# Designing an antibody Fv against the FAD-binding protein C1783.01

The target was the uncharacterized FAD-binding protein C1783.01 from Schizosaccharomyces pombe.

Target sequence: YGIFAAPILDVRVLTNPGAVKRTYNLCLDISKYPLLEGKDWKIGGSFGIMPPNSDAEVLHLAHLLKIPQHELYVTKVLRTNGGRWPTIWGEDKPRCLYTSLYHIFKWCSDFISKPPTKSLIRLLAEHTLNPVEKSVLLALSDFRQDESYCRICTQSCVTLPDILEAFPSCHPPVDHLISALPQLMPRWYSISNDPSLANKRLEMAFTVQEYHSPNGQSRTGICTGFLEDLALAFLKARHDGSLANKKFTVPMFRGVQQNPFAK

Starting Fv, with its heavy and light chains each numbered sequentially: VH: EVQLVQSGAEVKKPGESLRISCKGSGYTFTEYYMHWVRQAPGQGLEWMGGISPNSGGTGYNQKFKGRVTISADKSISTAYLQWSSLKASDTAMYYCARSYILGYEQSWFDPWGQGTLVTVSS VL: AIQLTQSPSSLSASVGDRVTITCSATQSLSYMHWYLQKPGQSPQLLIYLGSDRASGVPDRFSGSGSGTDFTLKISRVEAEDVGVYYCMQSLQYPWTFGQGTKVEIK

This is the structural model for those sequences.
Amino acid sequence: YGIFAAPILDVRVLTNPGAVKRTYNLCLDISKYPLLEGKDWKIGGSFGIMPPNSDAEVLHLAHLLKIPQHELYVTKVLRTNGGRWPTIWGEDKPRCLYTSLYHIFKWCSDFISKPPTKSLIRLLAEHTLNPVEKSVLLALSDFRQDESYCRICTQSCVTLPDILEAFPSCHPPVDHLISALPQLMPRWYSISNDPSLANKRLEMAFTVQEYHSPNGQSRTGICTGFLEDLALAFLKARHDGSLANKKFTVPMFRGVQQNPFAK
Amino acid sequence: EVQLVQSGAEVKKPGESLRISCKGSGYTFTEYYMHWVRQAPGQGLEWMGGISPNSGGTGYNQKFKGRVTISADKSISTAYLQWSSLKASDTAMYYCARSYILGYEQSWFDPWGQGTLVTVSS
Amino acid sequence: AIQLTQSPSSLSASVGDRVTITCSATQSLSYMHWYLQKPGQSPQLLIYLGSDRASGVPDRFSGSGSGTDFTLKISRVEAEDVGVYYCMQSLQYPWTFGQGTKVEIK
Repeated sequence: YGIFAAPILDVRVLTNPGAVKRTYNLCLDISKYPLLEGKDWKIGGSFGIMPPNSDAEVLHLAHLLKIPQHELYVTKVLRTNGGRWPTIWGEDKPRCLYTSLYHIFKWCSDFISKPPTKSLIRLLAEHTLNPVEKSVLLALSDFRQDESYCRICTQSCVTLPDILEAFPSCHPPVDHLISALPQLMPRWYSISNDPSLANKRLEMAFTVQEYHSPNGQSRTGICTGFLEDLALAFLKARHDGSLANKKFTVPMFRGVQQNPFAK
Repeated sequence: EVQLVQSGAEVKKPGESLRISCKGSGYTFTEYYMHWVRQAPGQGLEWMGGISPNSGGTGYNQKFKGRVTISADKSISTAYLQWSSLKASDTAMYYCARSYILGYEQSWFDPWGQGTLVTVSS
Repeated sequence: AIQLTQSPSSLSASVGDRVTITCSATQSLSYMHWYLQKPGQSPQLLIYLGSDRASGVPDRFSGSGSGTDFTLKISRVEAEDVGVYYCMQSLQYPWTFGQGTKVEIK
């Protein structure tokens, strides 16, 4: 079961005047969703969205890793050992992937939504040339105590790019980094309309998730930020009269778990 | 042509109630927010609050919350600003304004109504 | 609430002069919106989203700026440009205006 690029049919701003949080409704065209085994959409069902990292975040990471922009898009052969990455679709067998570093950072690697693990920080320390920087990274990765890691990484919402900026002598091999990064996971949403109706439309609502970086910059959650960017671009195109010349899609897939109340 | 036409000038006494109106035409009324903006004599512009005509959801500047009520009747494409008990300090010009709602930082007023002068004096 | 402070509060210009109006915010913004209220009239949109001119606004009007400092410029002022100019932010409710800049033409 592949990811379906669902066209956006409509966007409605649900945010009332004076509200602190931003909320939207998306209407998606699921008329061409490939249904295997004759199954249909279920009442009370869910669906997943595969949010990409933004191009700005991918290019920023590539800059910090000193990857030349032309090498970012070169097709590489990667061998998987099976397991989770890139096995979103339940694939557990080793295979070769023919892809680019851009595609891996864009769609496969989660370097934004979670603080780096202690294991990842140890990898970074092992490839850090400055002795002072290395000693700090070793202390953060120390399994015998959590106080520094929790205070600096977890509570301050630190990301891999934040560490690479703070530790400029850190030059991890990209192959090792890709193996150590967690996989981007889907985000799950409830269907807000009755999909058993013959209109073949799926409606969902979302609220933008916000948090602050260590230097106080406002950041959005990967999925709700991605959805907001699409929603704003759709609304602008509708306002400008250019909507017919543009294509807005959400990468989504149907949930595999059955509603426990559907018999 | 998109137009906002407001009700006529009002002269009232303190303690009286008042409802002024703003009728939109030339556009789909429920697709935009409607706002009220106050201008006291010789002073600048203050956002009072707004309404989503489709949902009826409202928001108010804290300065005016509890002093005015904003409502809309989407069947006649009309928004209202209402006081239950006017004060002399409510003497001002009141404008309705339609907002383009595109999201974060991407809202502005276009067009504005012609204004309704409310004079409250003994 | 985000406070907007305009400078100058008033000015007098001759036809053909270059006029510059500034708007300073107490918080960083991406966009500023600008309105003109001609004498006896309601406000009208001049510039939205920082630099986009509203329909029918001549190209002598331009907006620029980012962060906390924004500027409206009139490259060659005309008699019809008389009135009070207001900046406005829509980042955060309550939406707020600057105190206004009165422009008189000699």

All structures and outcomes here were computed, and none has been tested at the bench.

## Heavy I101D + Q106E

The first variant, heavy I101D + Q106E, was predicted to bind just as poorly as the start. The swaps put acidic side chains in place of an isoleucine and a glutamine in CDR-H3. Neither Fv could be placed reliably on the target, so there were no contacts to interpret, and the start remained the running best.

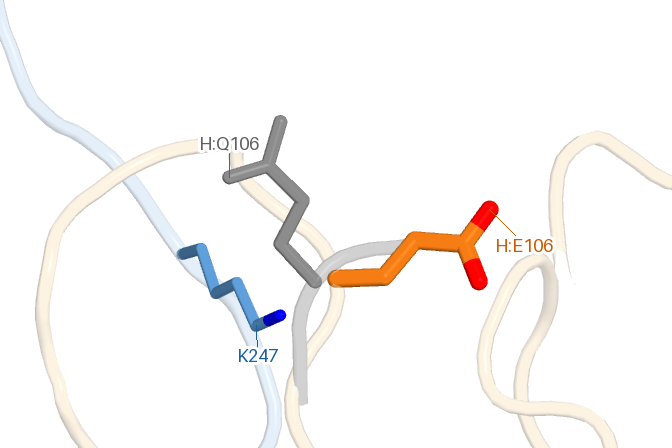
Heavy Q106E near target Lys247, with the old binder laid onto the new pose, the old side chain gray, the new one orange and target residues blue. Here and below, any dashes link polar atoms that lie close in one sampled model; the text follows the consensus of the predictions, so the two can differ.

## Heavy I101L

Heavy I101L left the prediction equally poor. Moving the branch point of this hydrophobic CDR-H3 side chain still gave no trustworthy binding mode, and the swap was dropped.

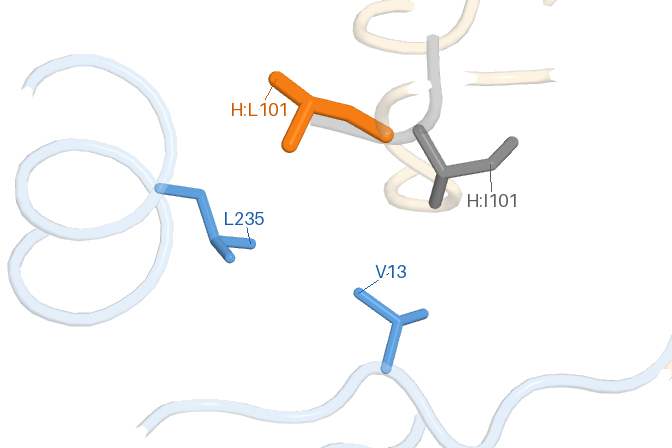
Heavy I101L with target Val13 and Leu235.

## Heavy I101D + Y104R + S107Q

Heavy I101D + Y104R + S107Q, all in CDR-H3, was predicted to bind far better and became the running best. The Fv now had a defined site. Heavy Asp101 lay against target Val13, and heavy Arg104 formed a salt bridge with target Glu210, although it also came near the like charge of target Arg22. Heavy Gln107 made no persistent contact. The charge pair may have helped locate the loop, but the swaps arrived together and none could be credited alone.

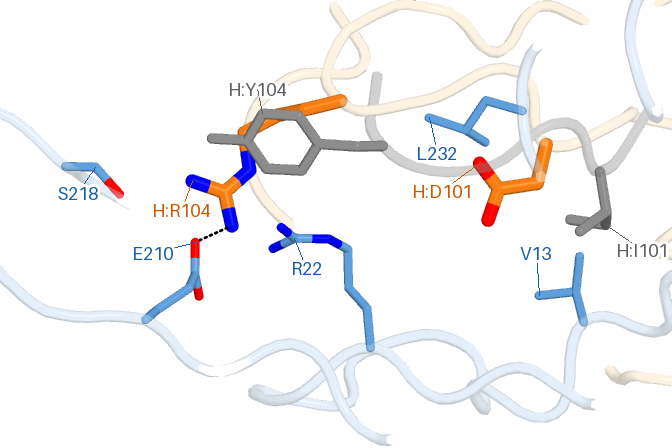
Heavy Y104R and I101D with target Val13, Arg22, Glu210, Ser218 and Leu232.

## Heavy I51V + G103W + light Y93W

With heavy I51V + G103W + light Y93W, the Fv came out far behind in the prediction, and the swaps were discarded. In the running best, heavy Ile51 in CDR-H2 had grazed target Pro17, heavy Gly103 in CDR-H3 had just reached target Leu232, and light Tyr93 in CDR-L3 had rested against target Pro17 and Gly18. Afterwards there was no reliable placement at all. A bulky indole may not have fitted at one or both tryptophan positions, though no swap was tested separately.

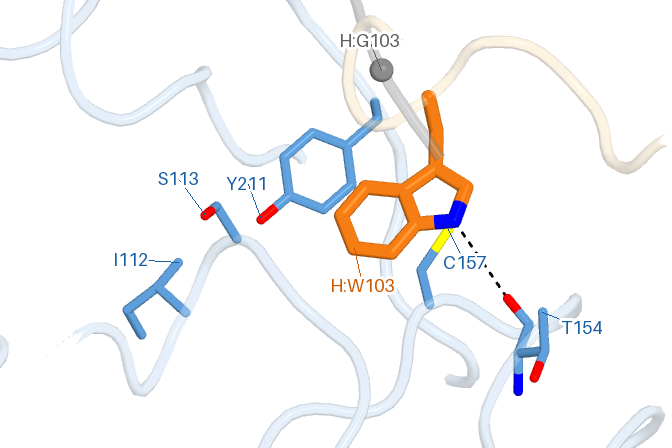
Heavy G103W with target Ile112, Ser113, Thr154, Cys157 and Tyr211, the old binder laid onto the new pose.

## Heavy R104Y + Q107S + light L91Y

Heavy R104Y + Q107S + light L91Y was a better predicted binder and took over as the running best. Heavy residue 104 gave up its salt bridge to target Glu210, but also its charge conflict with target Arg22. As tyrosine it packed against target Arg22 and Leu232 and made a backbone hydrogen bond to target Tyr24. Heavy residue 107 and light residue 91, in CDR-L3, had no lasting contact before or after.

The whole Fv shifted. Heavy Glu31 lost its packing and salt bridge with target Arg238, and heavy Tyr32 lost its hydrogen bond to target His239. In exchange, heavy Tyr33 hydrogen-bonded to the backbone of target Val13, heavy His35 met target Pro17, and heavy Gly59 formed a main-chain hydrogen bond with that proline. Since both heavy swaps restored starting residues, heavy Arg104 and Gln107 were evidently not essential for a defined pose.

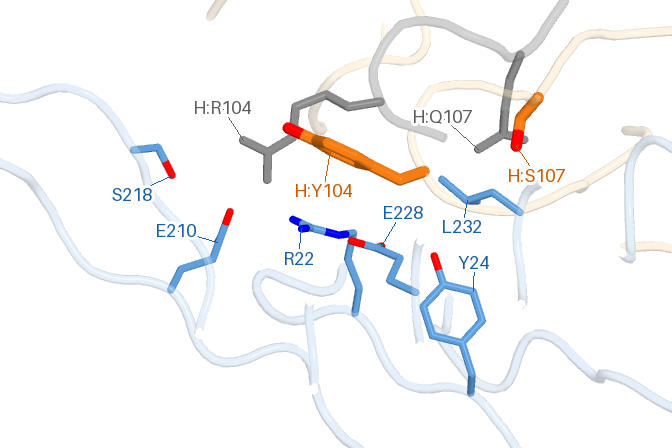
Heavy R104Y and Q107S with target Arg22, Tyr24, Glu210, Ser218, Glu228 and Leu232.

## Heavy Y100H + S107N + light Y91L

Heavy Y100H + S107N + light Y91L was predicted to diminish binding and was not kept. Heavy Tyr100 in CDR-H3 had packed against target His239, which the smaller histidine only brushed. Heavy Tyr33 lost its bond to target Val13, while heavy Ser55 gained a hydrogen bond to target Asn16. The other swapped positions did not engage the target in either form, so any effect of theirs was presumably indirect.

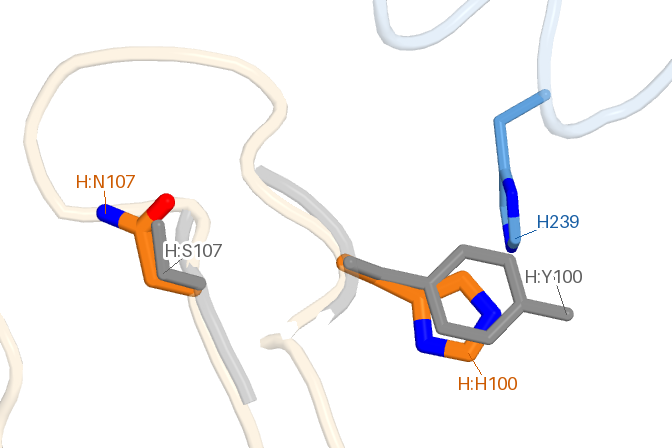
Heavy Y100H and S107N with target His239.

## Heavy S107N + light Y91L + Q92R

Heavy S107N + light Y91L + Q92R was probably a poorer predicted binder, and the running best stood. Light Gln92 in CDR-L3 had lacked a regular partner, whereas arginine formed a salt bridge with target Glu210 and a hydrogen bond with target Ser218, close to the positive target Arg22. Heavy Asp101 settled against target Val13, but heavy Tyr33 lost its bond there and heavy His35 left target Pro17.

The new salt bridge apparently did not outweigh the other changes. This variant shared heavy S107N and light Y91L with the previous one, casting suspicion on them even though neither position held on to the target.

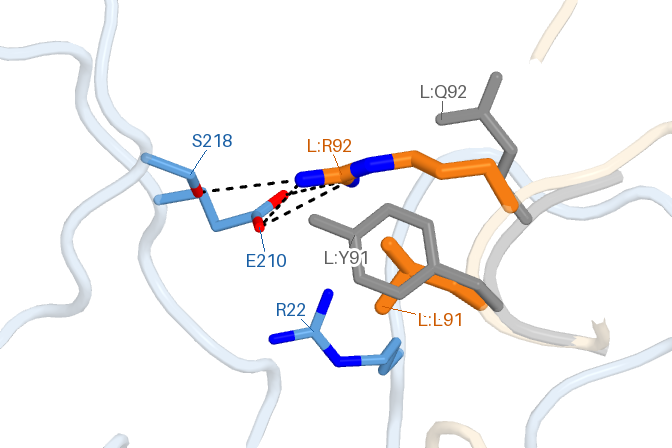
Light Q92R and Y91L with target Arg22, Glu210 and Ser218.

## Heavy Y100H + light S90H

Heavy Y100H + light S90H came out about level in the prediction and was not adopted. Heavy residue 100 lost its packing with target His239, and light residue 90 in CDR-L3 remained without a steady partner. Elsewhere, heavy Ser55 hydrogen-bonded to target Asn16, and light Asp52 approached the like-charged target Asp240. The tyrosine contact therefore seemed dispensable, and a weak explanation for the earlier setback involving heavy Y100H.

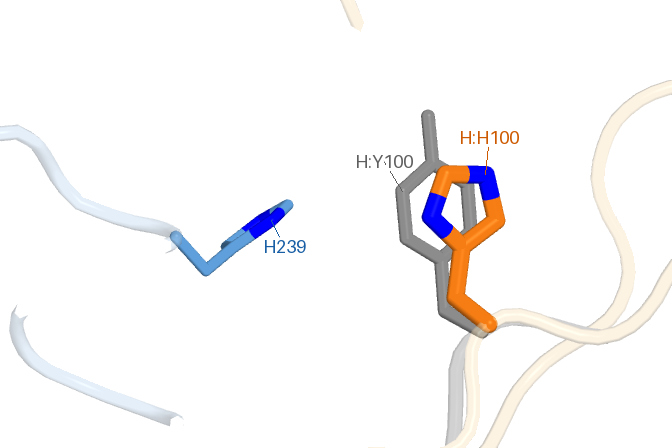
Heavy Y100H with target His239.

## Heavy D101N + Y104R + light L49F

Heavy D101N + Y104R + light L49F was predicted to boost binding and became the running best. Neutral heavy Asn101 packed against the hydrophobic target Val13, which aspartate had only grazed. Light residue 49 in CDR-L2 lay against target Lys236 as either leucine or phenylalanine.

Heavy Arg104 kept the tyrosine's packing with target Arg22 and Leu232 and its backbone bond to target Tyr24. It added packing and a salt bridge with target Glu228, a different partner from its earlier one. In this pose, a long aliphatic stem with a charged tip plausibly suited the site despite the nearby target Arg22. The combination gained ground even though heavy Tyr33 lost its bond to target Val13 and heavy His35 its contact with target Pro17.

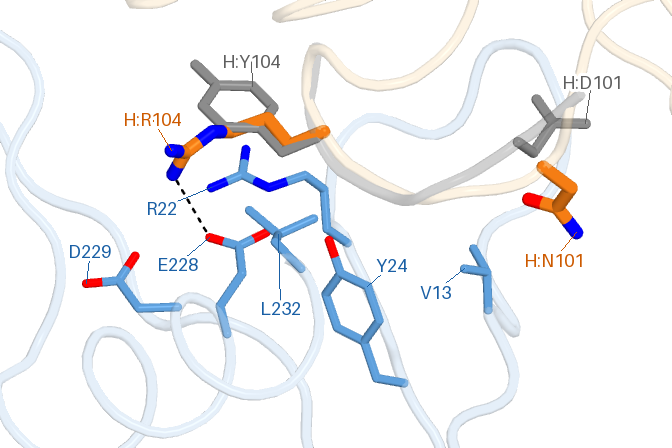
Heavy Y104R and D101N with target Val13, Arg22, Tyr24, Glu228, Asp229 and Leu232.

## Heavy Y100H + light Q92K

Heavy Y100H + light Q92K came out slightly ahead in the prediction and was carried forward. This time heavy His100 packed against target His239 as the tyrosine had, while light Lys92, like the glutamine, found no consistent partner. The contacts did not explain the small gain.

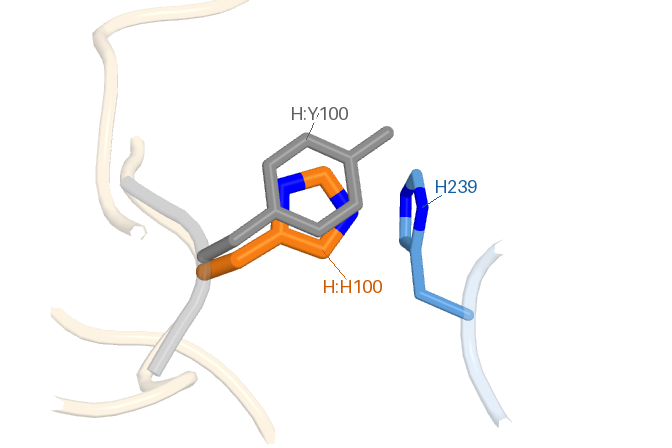
Heavy Y100H beside target His239.

## Light Q27R

Light Q27R made little difference to predicted binding and was left out. The glutamine in CDR-L1 had no stable contact, and the longer arginine only skimmed target Ser218, probably too lightly to matter.

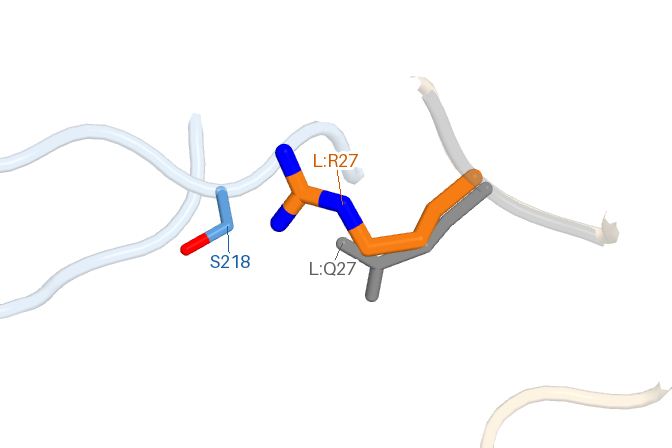
Light Q27R with target Ser218.

## Heavy G59S

Heavy G59S was predicted to bind far worse and was rejected. The glycine in CDR-H2 had made a backbone-to-backbone hydrogen bond with target Pro17, which serine replaced with packing against target Pro17 and Gly18. The effects reached CDR-H3, where heavy Leu102 lost target Leu235 and heavy Arg104 lost its backbone bond to target Tyr24.

New contacts did not compensate: heavy Ser52 met target Pro17, light Tyr31 met target Lys236, and heavy Arg104 formed a salt bridge with target Asp229. Most likely glycine allowed the main chains to approach closely, and even a small side chain disturbed the seating of the Fv.

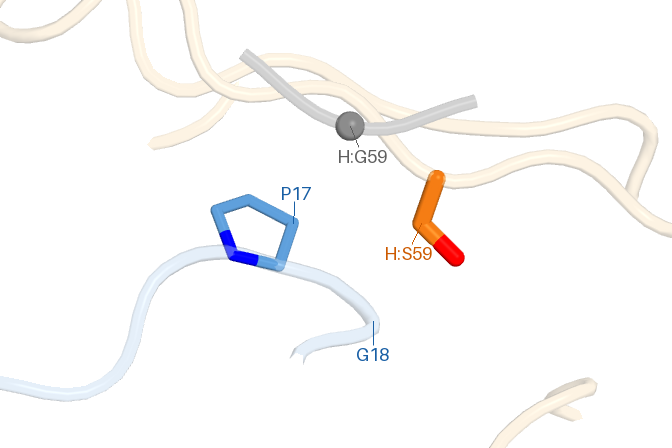
Heavy G59S with target Pro17 and Gly18.

## Heavy S107N + light S90T

The prediction was essentially unchanged by heavy S107N + light S90T, so the running best stayed. Neither position engaged the target before or after, although heavy Leu102 lost its packing with target Leu235. With heavy Asn107 tolerated here, light Y91L became the likelier cause of the earlier setbacks they shared, though it was never isolated.

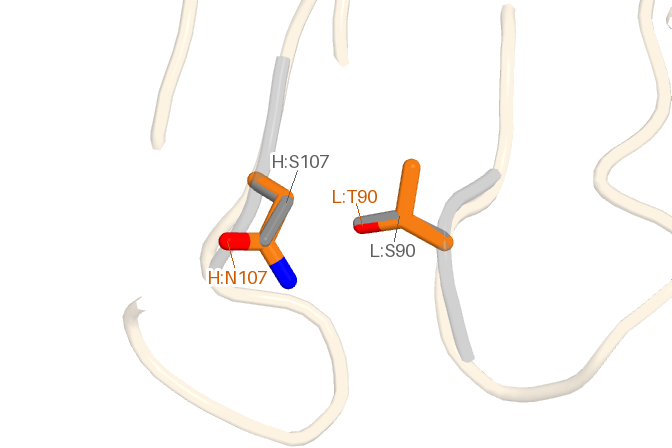
Heavy S107N and light S90T, with no target residue near enough to draw.

## Heavy Q62Y + light Q27R

Heavy Q62Y + light Q27R was predicted to bind about as well as the running best and was not retained. Heavy residue 62, in the framework, had no regular contact in either form, and light Arg27 again just reached target Ser218. Light Tyr31 gained packing with target Lys236, and light Tyr48 with target His239, without evident benefit.

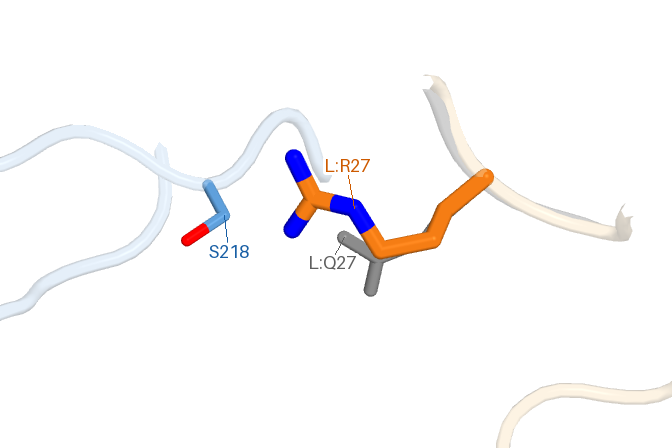
Light Q27R beside target Ser218.

## The final design and what the target wants

The best design was the variant that added heavy Y100H + light Q92K. Relative to the start it carried heavy Y100H + I101N + Y104R and light L49F + L91Y + Q92K. It was predicted to bind far better than the start, with moderate confidence in the modelled interface.

Final sequence: VH: EVQLVQSGAEVKKPGESLRISCKGSGYTFTEYYMHWVRQAPGQGLEWMGGISPNSGGTGYNQKFKGRVTISADKSISTAYLQWSSLKASDTAMYYCARSHNLGREQSWFDPWGQGTLVTVSS VL: AIQLTQSPSSLSASVGDRVTITCSATQSLSYMHWYLQKPGQSPQLLIYFGSDRASGVPDRFSGSGSGTDFTLKISRVEAEDVGVYYCMQSYKYPWTFGQGTKVEIK

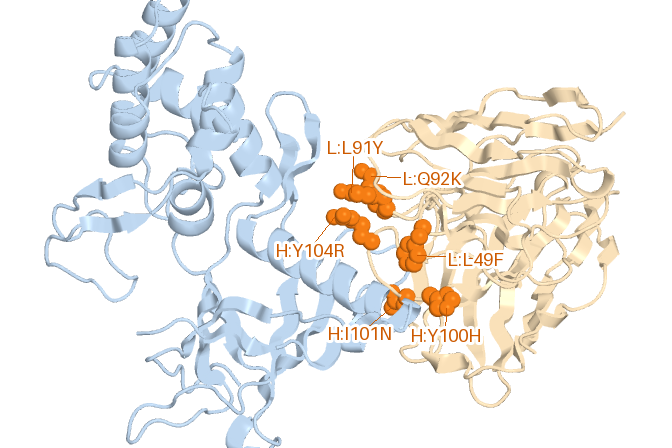
The final complex, with the target pale blue, the binder pale orange and side chains that differ from the start as orange spheres.

The predictions favored a binder spanning the target loop around Pro17 and the target helix from Glu228 to Asp240. At the loop, the clearest preference was for glycine at heavy 59, bonding main chain to main chain. Heavy Tyr33 and light Tyr93 supplied aromatic packing against target Pro17, and the former also hydrogen-bonded to the backbone of target Thr15.

CDR-H3 carried most of the rest. The favored combination had a neutral amide at heavy 101, packing against target Val13 and bonding to its backbone, and arginine at heavy 104, reaching target Tyr24, Glu228 and Leu232. Along the helix, heavy Gln106 packed against target Leu232 and bonded to its backbone, hydrophobic heavy Leu102 covered target Leu235, and the rings of heavy His100 and Trp108 met target His239. Light Phe49 lay against target Lys236. Tyrosine also served at heavy 100, and it seemed preferable to leucine at light 91 for reasons the contacts did not show.

The predictions argued against adding a side chain at heavy 59 and, less specifically, against the combination that put tryptophans at heavy 103 and light 93. Arginines reaching toward target Ser218 from light 27 or 92 brought no predicted gain in the variants tried. Preserving the close backbone fit appeared to matter more than adding contacts at the rim.